# Mutations in a minibinder against a DUF7673 domain

A tryptophan on one of the target's helices marked the binding site, with polar and charged side chains nearby and a patch of leucine and valine toward the chain's end. The target was a DUF7673 domain-containing protein from Pseudomonadota, and its partner was a 63-residue minibinder. All structures and binding effects described here were computed and would need confirmation by experiment.

Target sequence: MEKITVGERAALERLIGHAQRETGQARRVADFLLAWWNPSNCGGFDITTAWGLDEEIAADVVTVFGLAVRCNSYPDTLGYKNQFEHIVRAWRPELVS

Starting binder: MSVEERAERRVAQYFAERKAAEPGVPDDDLSDYVVDKVLAEFGAYFQRNDIMIAHLRVVARRQ

Co-folded model of the target and the binder:
Amino acid sequence: MEKITVGERAALERLIGHAQRETGQARRVADFLLAWWNPSNCGGFDITTAWGLDEEIAADVVTVFGLAVRCNSYPDTLGYKNQFEHIVRAWRPELVS
Amino acid sequence: MSVEERAERRVAQYFAERKAAEPGVPDDDLSDYVVDKVLAEFGAYFQRNDIMIAHLRVVARRQ
Repeated sequence: MEKITVGERAALERLIGHAQRETGQARRVADFLLAWWNPSNCGGFDITTAWGLDEEIAADVVTVFGLAVRCNSYPDTLGYKNQFEHIVRAWRPELVS
Repeated sequence: MSVEERAERRVAQYFAERKAAEPGVPDDDLSDYVVDKVLAEFGAYFQRNDIMIAHLRVVARRQ
């Protein structure tokens, strides 16, 4: 398997940025990212929640889903530890209190 | 004591040891060391991000 592409990394970084906001779309993006990060504790991703995403954000979700399937590993190797910790604190506070 | 509780106790122990050795390092920046040490002991039971959640709990309790 080849490594992350520029386009895939850009899409992932955009989603990570969105998930750190306080909007309804931020929650939907966080649900997606955390389903990859730790599905057993953070829950799965309801595909229909993507209906609440702007088209550009939803396209990034599709791109990053393909990345997650292809890399067959958790996102920790991609270097966004602090951002994922912030996302967990923001959107799964019950796990860390 | 459950395996989850034992792992979290080990997280707290490694965190305290590393913090004492390097008191100027922010609590969140200790996570790679602490989590990797505990994962080496408990990897048969937990994924890395399970241990990271335990580390976040330990940090939160210091507040």

The binder met the site with helix 2, helix 3 and the loop between them. Each variant was built from, and compared with, the best design so far, called the working design.

## A16D

Binder A16, in helix 1, had no lasting contact with the target and was changed to aspartate. The predicted grip tightened, and A16D was carried forward. D16 made no steady contact either, so the benefit was presumably indirect. Elsewhere, binder R61 gained a hydrogen bond to the backbone of target S97, while binder D28 lost its salt bridge to target R89 and binder D32 stopped packing against target K81.

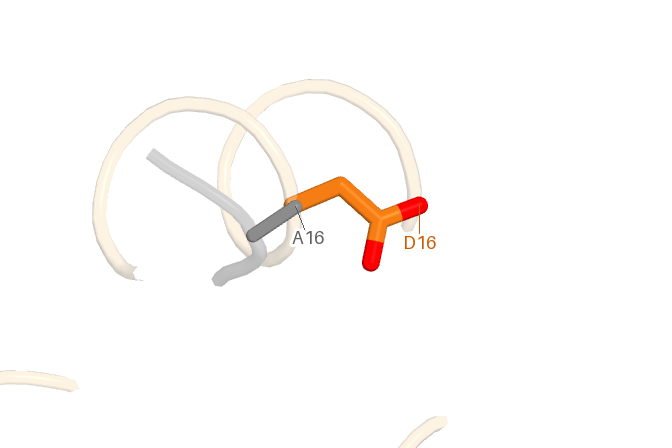
A16D, with the old side chain gray and the new one orange; target residues, blue in other close-ups, are too distant to be drawn. Dashes in these pictures mark polar contacts in a single prediction; the description keeps to bonds found in a majority of the models.

## R61Y

Tyrosine replaced binder R61, the helix 3 residue bonded to the backbone of target S97. Predicted affinity declined steeply, and arginine stayed. Y61 only grazed S97, and binder R57 lost its packing against target L95, suggesting that the long, flexible arginine helped secure the target's tail.

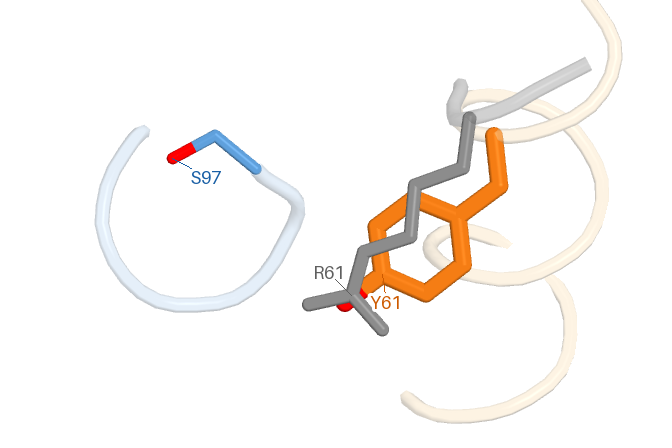
R61Y beside target S97.

## R48S and N49S

Two helix 3 residues became serine: R48, which brushed target D76, and N49, which lay against target W37 and N38 and hydrogen-bonded to both and to D76. The pair seemed to enhance affinity in the prediction and joined the working design. S48 now bonded to D76, while S49 kept the packing and bonded to N38 and the W37 backbone. Small hydroxyl groups may have fitted this polar patch more closely, though neither mutation could be credited alone.

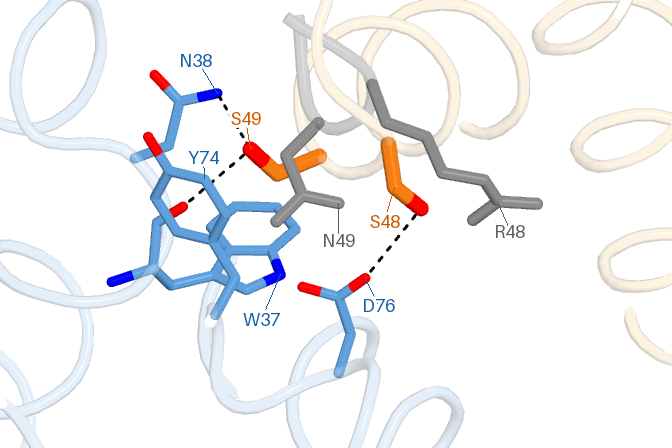
R48S and N49S with target W37, N38, Y74 and D76.

## Q47T

Binder loop residue Q47, which rested on target Y74 and hydrogen-bonded to it, became threonine. With this mutation included, the binder was expected to track the working design closely, and glutamine was retained. T47 still leaned on Y74 without the bond, which apparently contributed little at this stage.

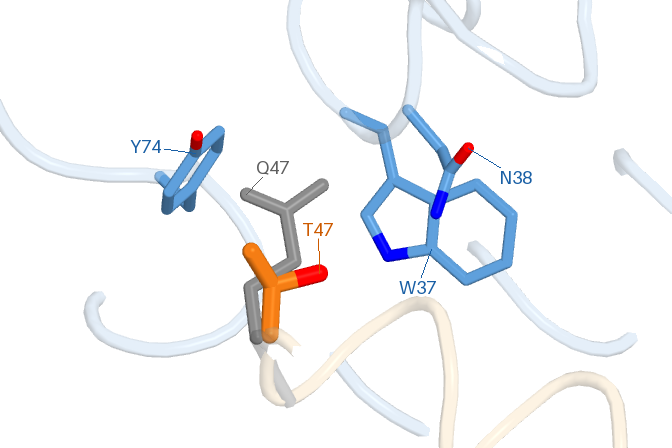
Q47T with target W37, N38 and Y74.

## L56W

Tryptophan replaced binder L56, which sat in helix 3 against target E85 and V96. Computed affinity decreased relative to the working design, which kept leucine. The indole also reached target W37 and V88, but binder S31 and M52 lost contacts with target E85, and binder A60 with target S97. The added bulk probably disturbed the surrounding fit.

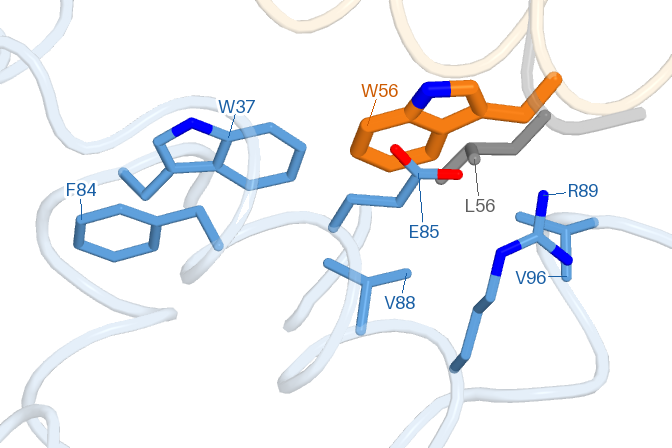
L56W among target W37, E85, V88 and V96.

## R57L

Binder R57 in helix 3, which lay along target L95 and V96 and bonded to the L95 backbone, became leucine. The predicted binding verdict was unfavorable, and the mutation was dropped. L57 touched target V96 and S97 but no longer engaged L95. Although the patch was hydrophobic, its backbone evidently rewarded a side chain able to donate a hydrogen bond.

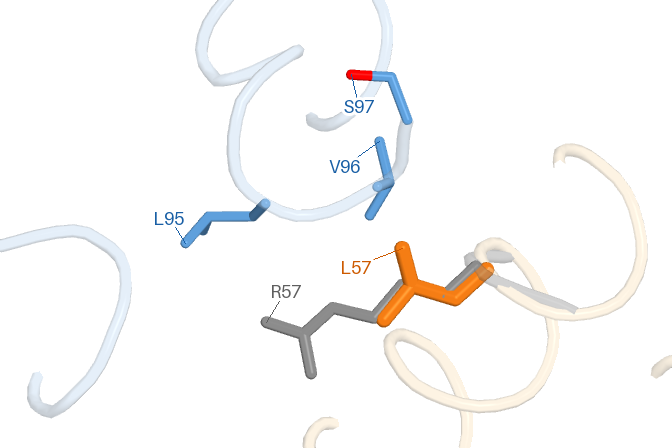
R57L with target L95, V96 and S97.

## S31Y

Helix 2 was altered by putting tyrosine in place of S31, which hydrogen-bonded to target E85. The modelled grip loosened, so serine remained. Y31 lay against target K81 and E85 without that bond, and binder M52 lost contact with E85. Aromatic packing appeared a poor substitute for a short polar link.

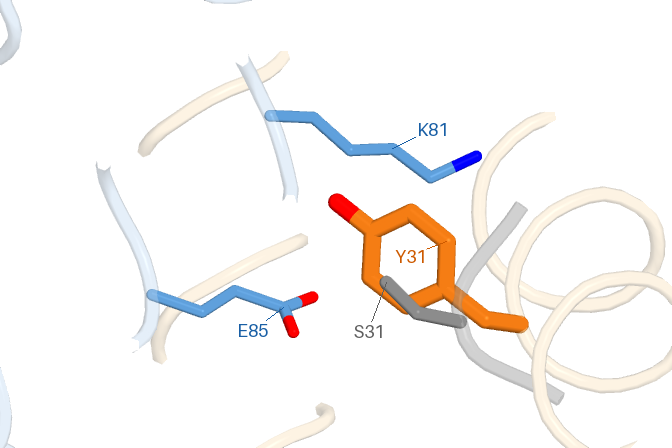
S31Y with target K81 and E85.

## S49W and M52Q

Binder S49, bonded to target W37 and N38, became tryptophan, while M52, nestled in the same helix against target W37, D76, K81 and E85, became glutamine. Predicted affinity fell far below that of the working design, and both were discarded. No reliable arrangement of the complex emerged. Crowding at position 49 and lost hydrophobic packing at 52 were both plausible, but could not be separated.

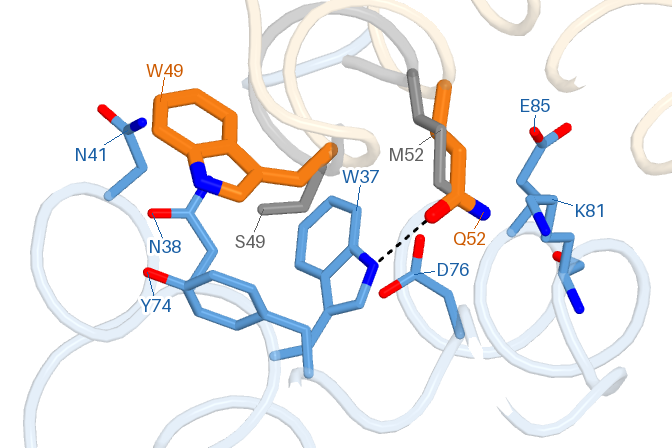
S49W and M52Q with target W37, N38, D76, K81 and E85.

## A60M

Methionine replaced binder A60, which touched target S97 from helix 3. This seemed to diminish computed affinity and was not adopted. M60 contacted target R89 instead, suggesting that a longer side chain could not occupy alanine's place beside the tail.

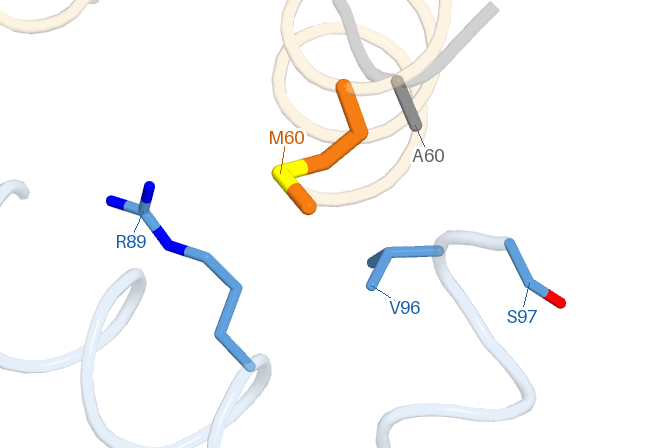
A60M with target R89, V96 and S97.

## I53N

Binder I53, pressed against target W37 and N41 from helix 3, became asparagine. A binder carrying this mutation was expected to underperform the working design by a wide margin, and isoleucine stayed. The variant could not be placed with confidence, perhaps because an amide could not supply the nonpolar surface that suited W37.

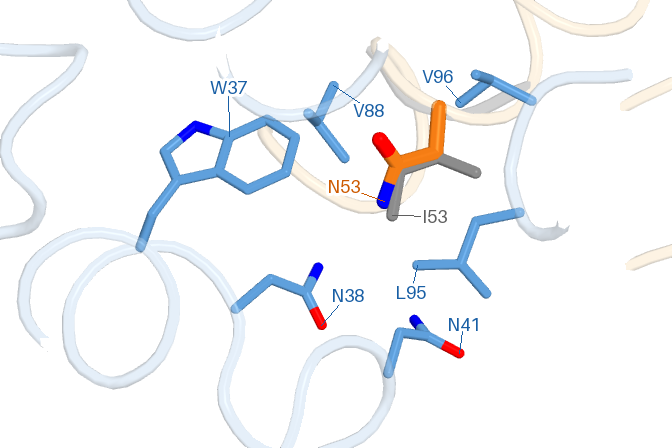
I53N laid onto the working design's pose, with target W37, N38, N41 and L95.

## D32Q

Glutamine replaced binder D32, a helix 2 residue forming a salt bridge with target K81. Predicted affinity increased, and D32Q entered the working design. Q32 packed against K81 instead. An exposed salt bridge often yields little once the cost of shedding water is paid, so neutral packing along the lysine may have been worth more.

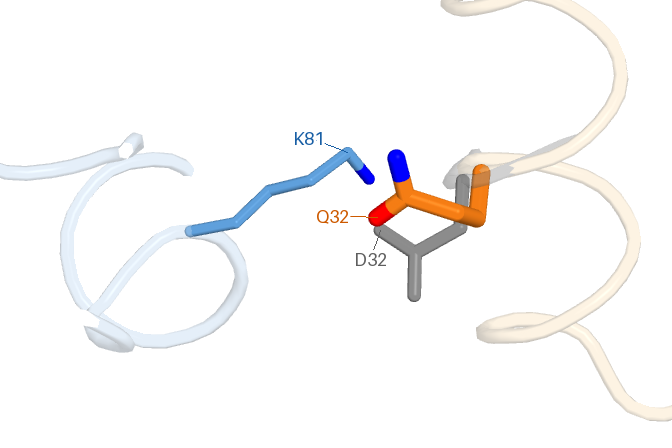
D32Q beside target K81.

## L56F

Binder L56, still against target E85 and V96, became phenylalanine. The computed binding verdict was strongly unfavorable, and leucine was kept. The ring added contacts with target V88 and R89, but binder D50 lost its bond to target N41, and binder R57 lost both its bond to target L95 and its packing on V96. As with tryptophan, an aromatic side chain seemed to gain contacts at its neighbors' expense.

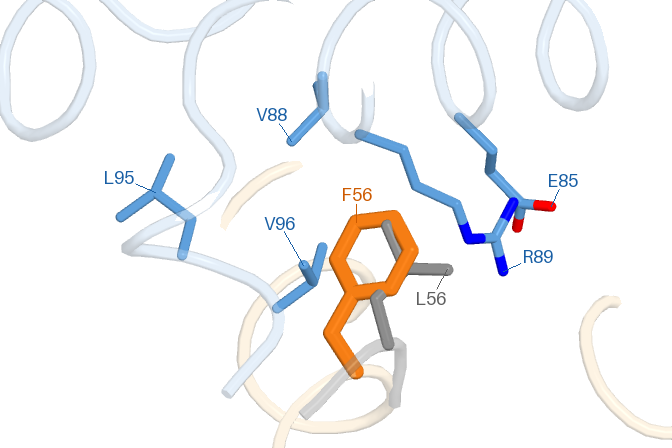
L56F among target E85, V88, R89, L95 and V96.

## Q47D and L56K

Aspartate replaced binder Q47, by now bonded to the backbone of target W37 as well as to Y74, and lysine replaced binder L56 beside target E85 and V96. The predicted grip loosened greatly, and neither was kept. The binding geometry was too uncertain to read. Either new charge might have been costly to bury, despite the prospect of lysine pairing with E85.

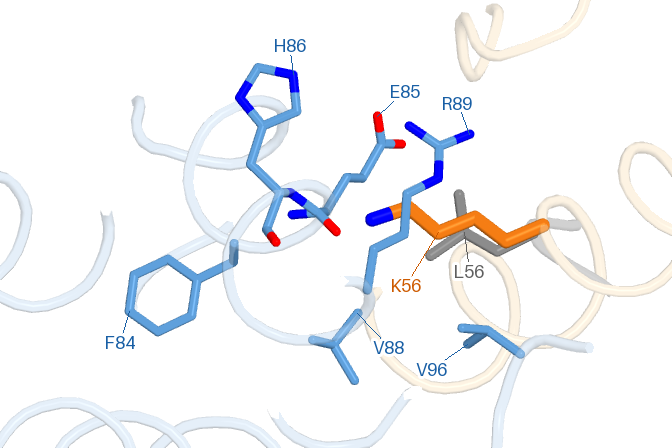
L56K laid onto the working design's pose, with target E85, V88, R89 and V96.

## I53H

Histidine took the place of binder I53 against target W37 and N41. The affinity prediction showed a large decline, leaving the working design unchanged. No dependable bound structure was obtained. Together with I53N, this suggested that the position tolerated polar side chains poorly, even an aromatic one.

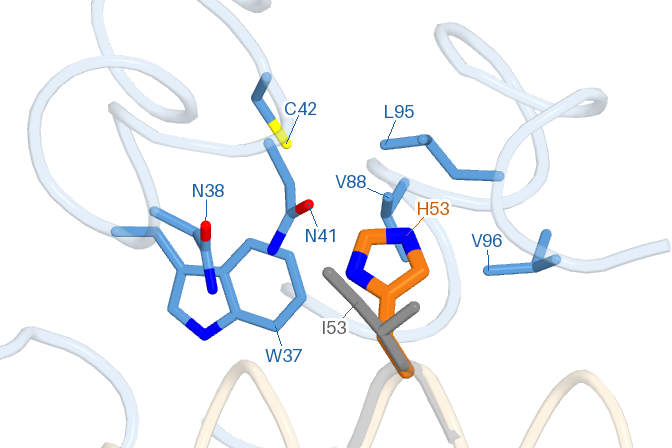
I53H laid onto the working design's pose, with target W37, N38, N41 and L95.

## Q47T and A60K

Binder Q47, bonded to target W37 and Y74, became threonine, and binder A60, beside target S97, became lysine. The combination appeared to reduce modelled affinity and was set aside. T47 retained only its packing on Y74, and K60 contacted target V96 instead of S97. The earlier neutrality of Q47T pointed toward lysine as the cause, but threonine now also forfeited the bond to W37.

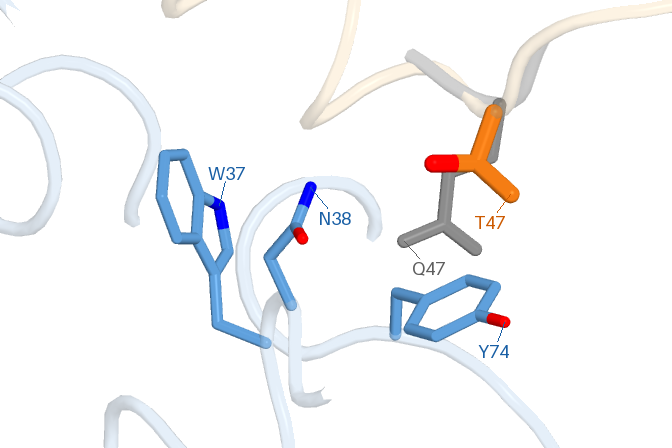
Q47T in the double variant, with target W37, N38 and Y74.

## S31E

Glutamate replaced binder S31, which now hydrogen-bonded to both target K81 and E85. With S31E present, the binder was predicted to fall short of the working design, so serine stayed. E31 rested on K81 but brought its negative charge near E85, and binder Q32 and V35 lost their packing against K81. Repulsion may have compounded the loss of serine's hydrogen bonding, a loss also seen with tyrosine.

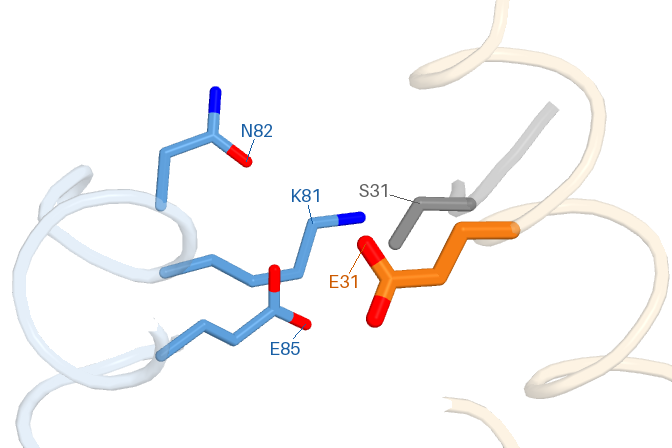
S31E with target K81, N82 and E85.

## A60M in the D32Q background

Binder A60, still touching target S97, was again changed to methionine. Computed affinity decreased relative to the working design, and alanine was retained. M60 only skimmed target R89 and V96, consistent with longer side chains giving up the close fit at S97.

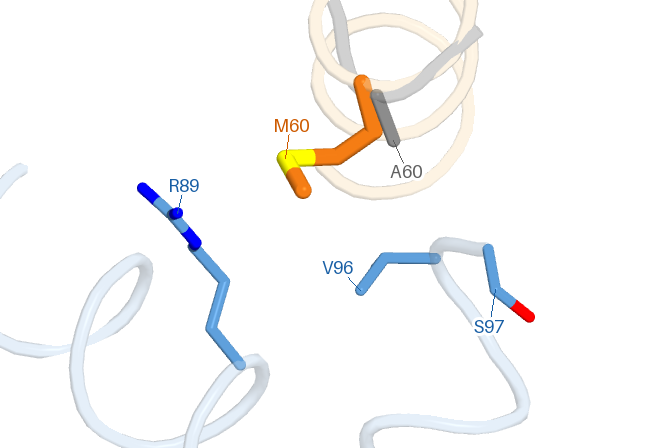
A60M in the D32Q background, with target R89, V96 and S97.

## The resulting design and the target's preferences

The best design overall carried A16D, D32Q, R48S and N49S. It was predicted to bind far better than the starting binder, through a confidently modelled interface.

Final binder: MSVEERAERRVAQYFDERKAAEPGVPDDDLSQYVVDKVLAEFGAYFQSSDIMIAHLRVVARRQ

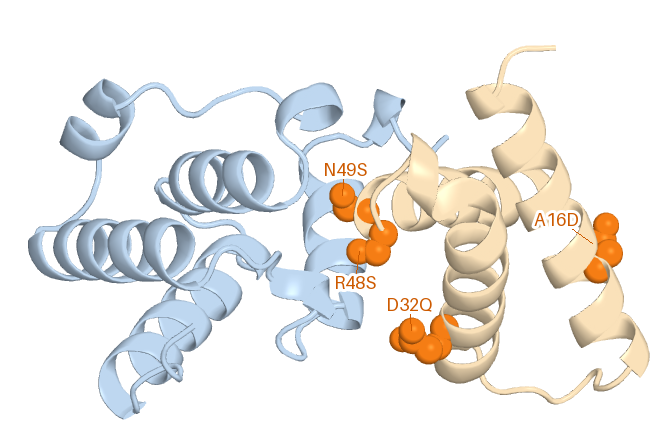
The final complex, with the target pale blue, the binder pale orange and the side chains that differ from the start as orange spheres.

The predictions favored a nonpolar center on binder helix 3, with M52 and I53 against target W37, a moderately sized L56 against target E85 and V96, and a small A60 beside target S97. Around it they favored hydrogen bonding: binder Q47, S48, S49 and D50 served the patch of target W37, N38, N41, Y74 and D76, while the long donors R57 and R61 reached the backbone of the target's tail. On helix 2, a small polar S31 and a neutral Q32 suited the region of target K81 and E85. Binder D16 was favored for reasons the contacts left unclear.

The predictions argued against polar residues at binder position 53, aromatic bulk at 56, larger side chains at 31 and 60, and loss of either arginine facing the tail. S49W with M52Q, and Q47D with L56K, were strongly disfavored as pairs. Touching more of the target brought no predicted benefit when it cost the hydrogen bonds around the center.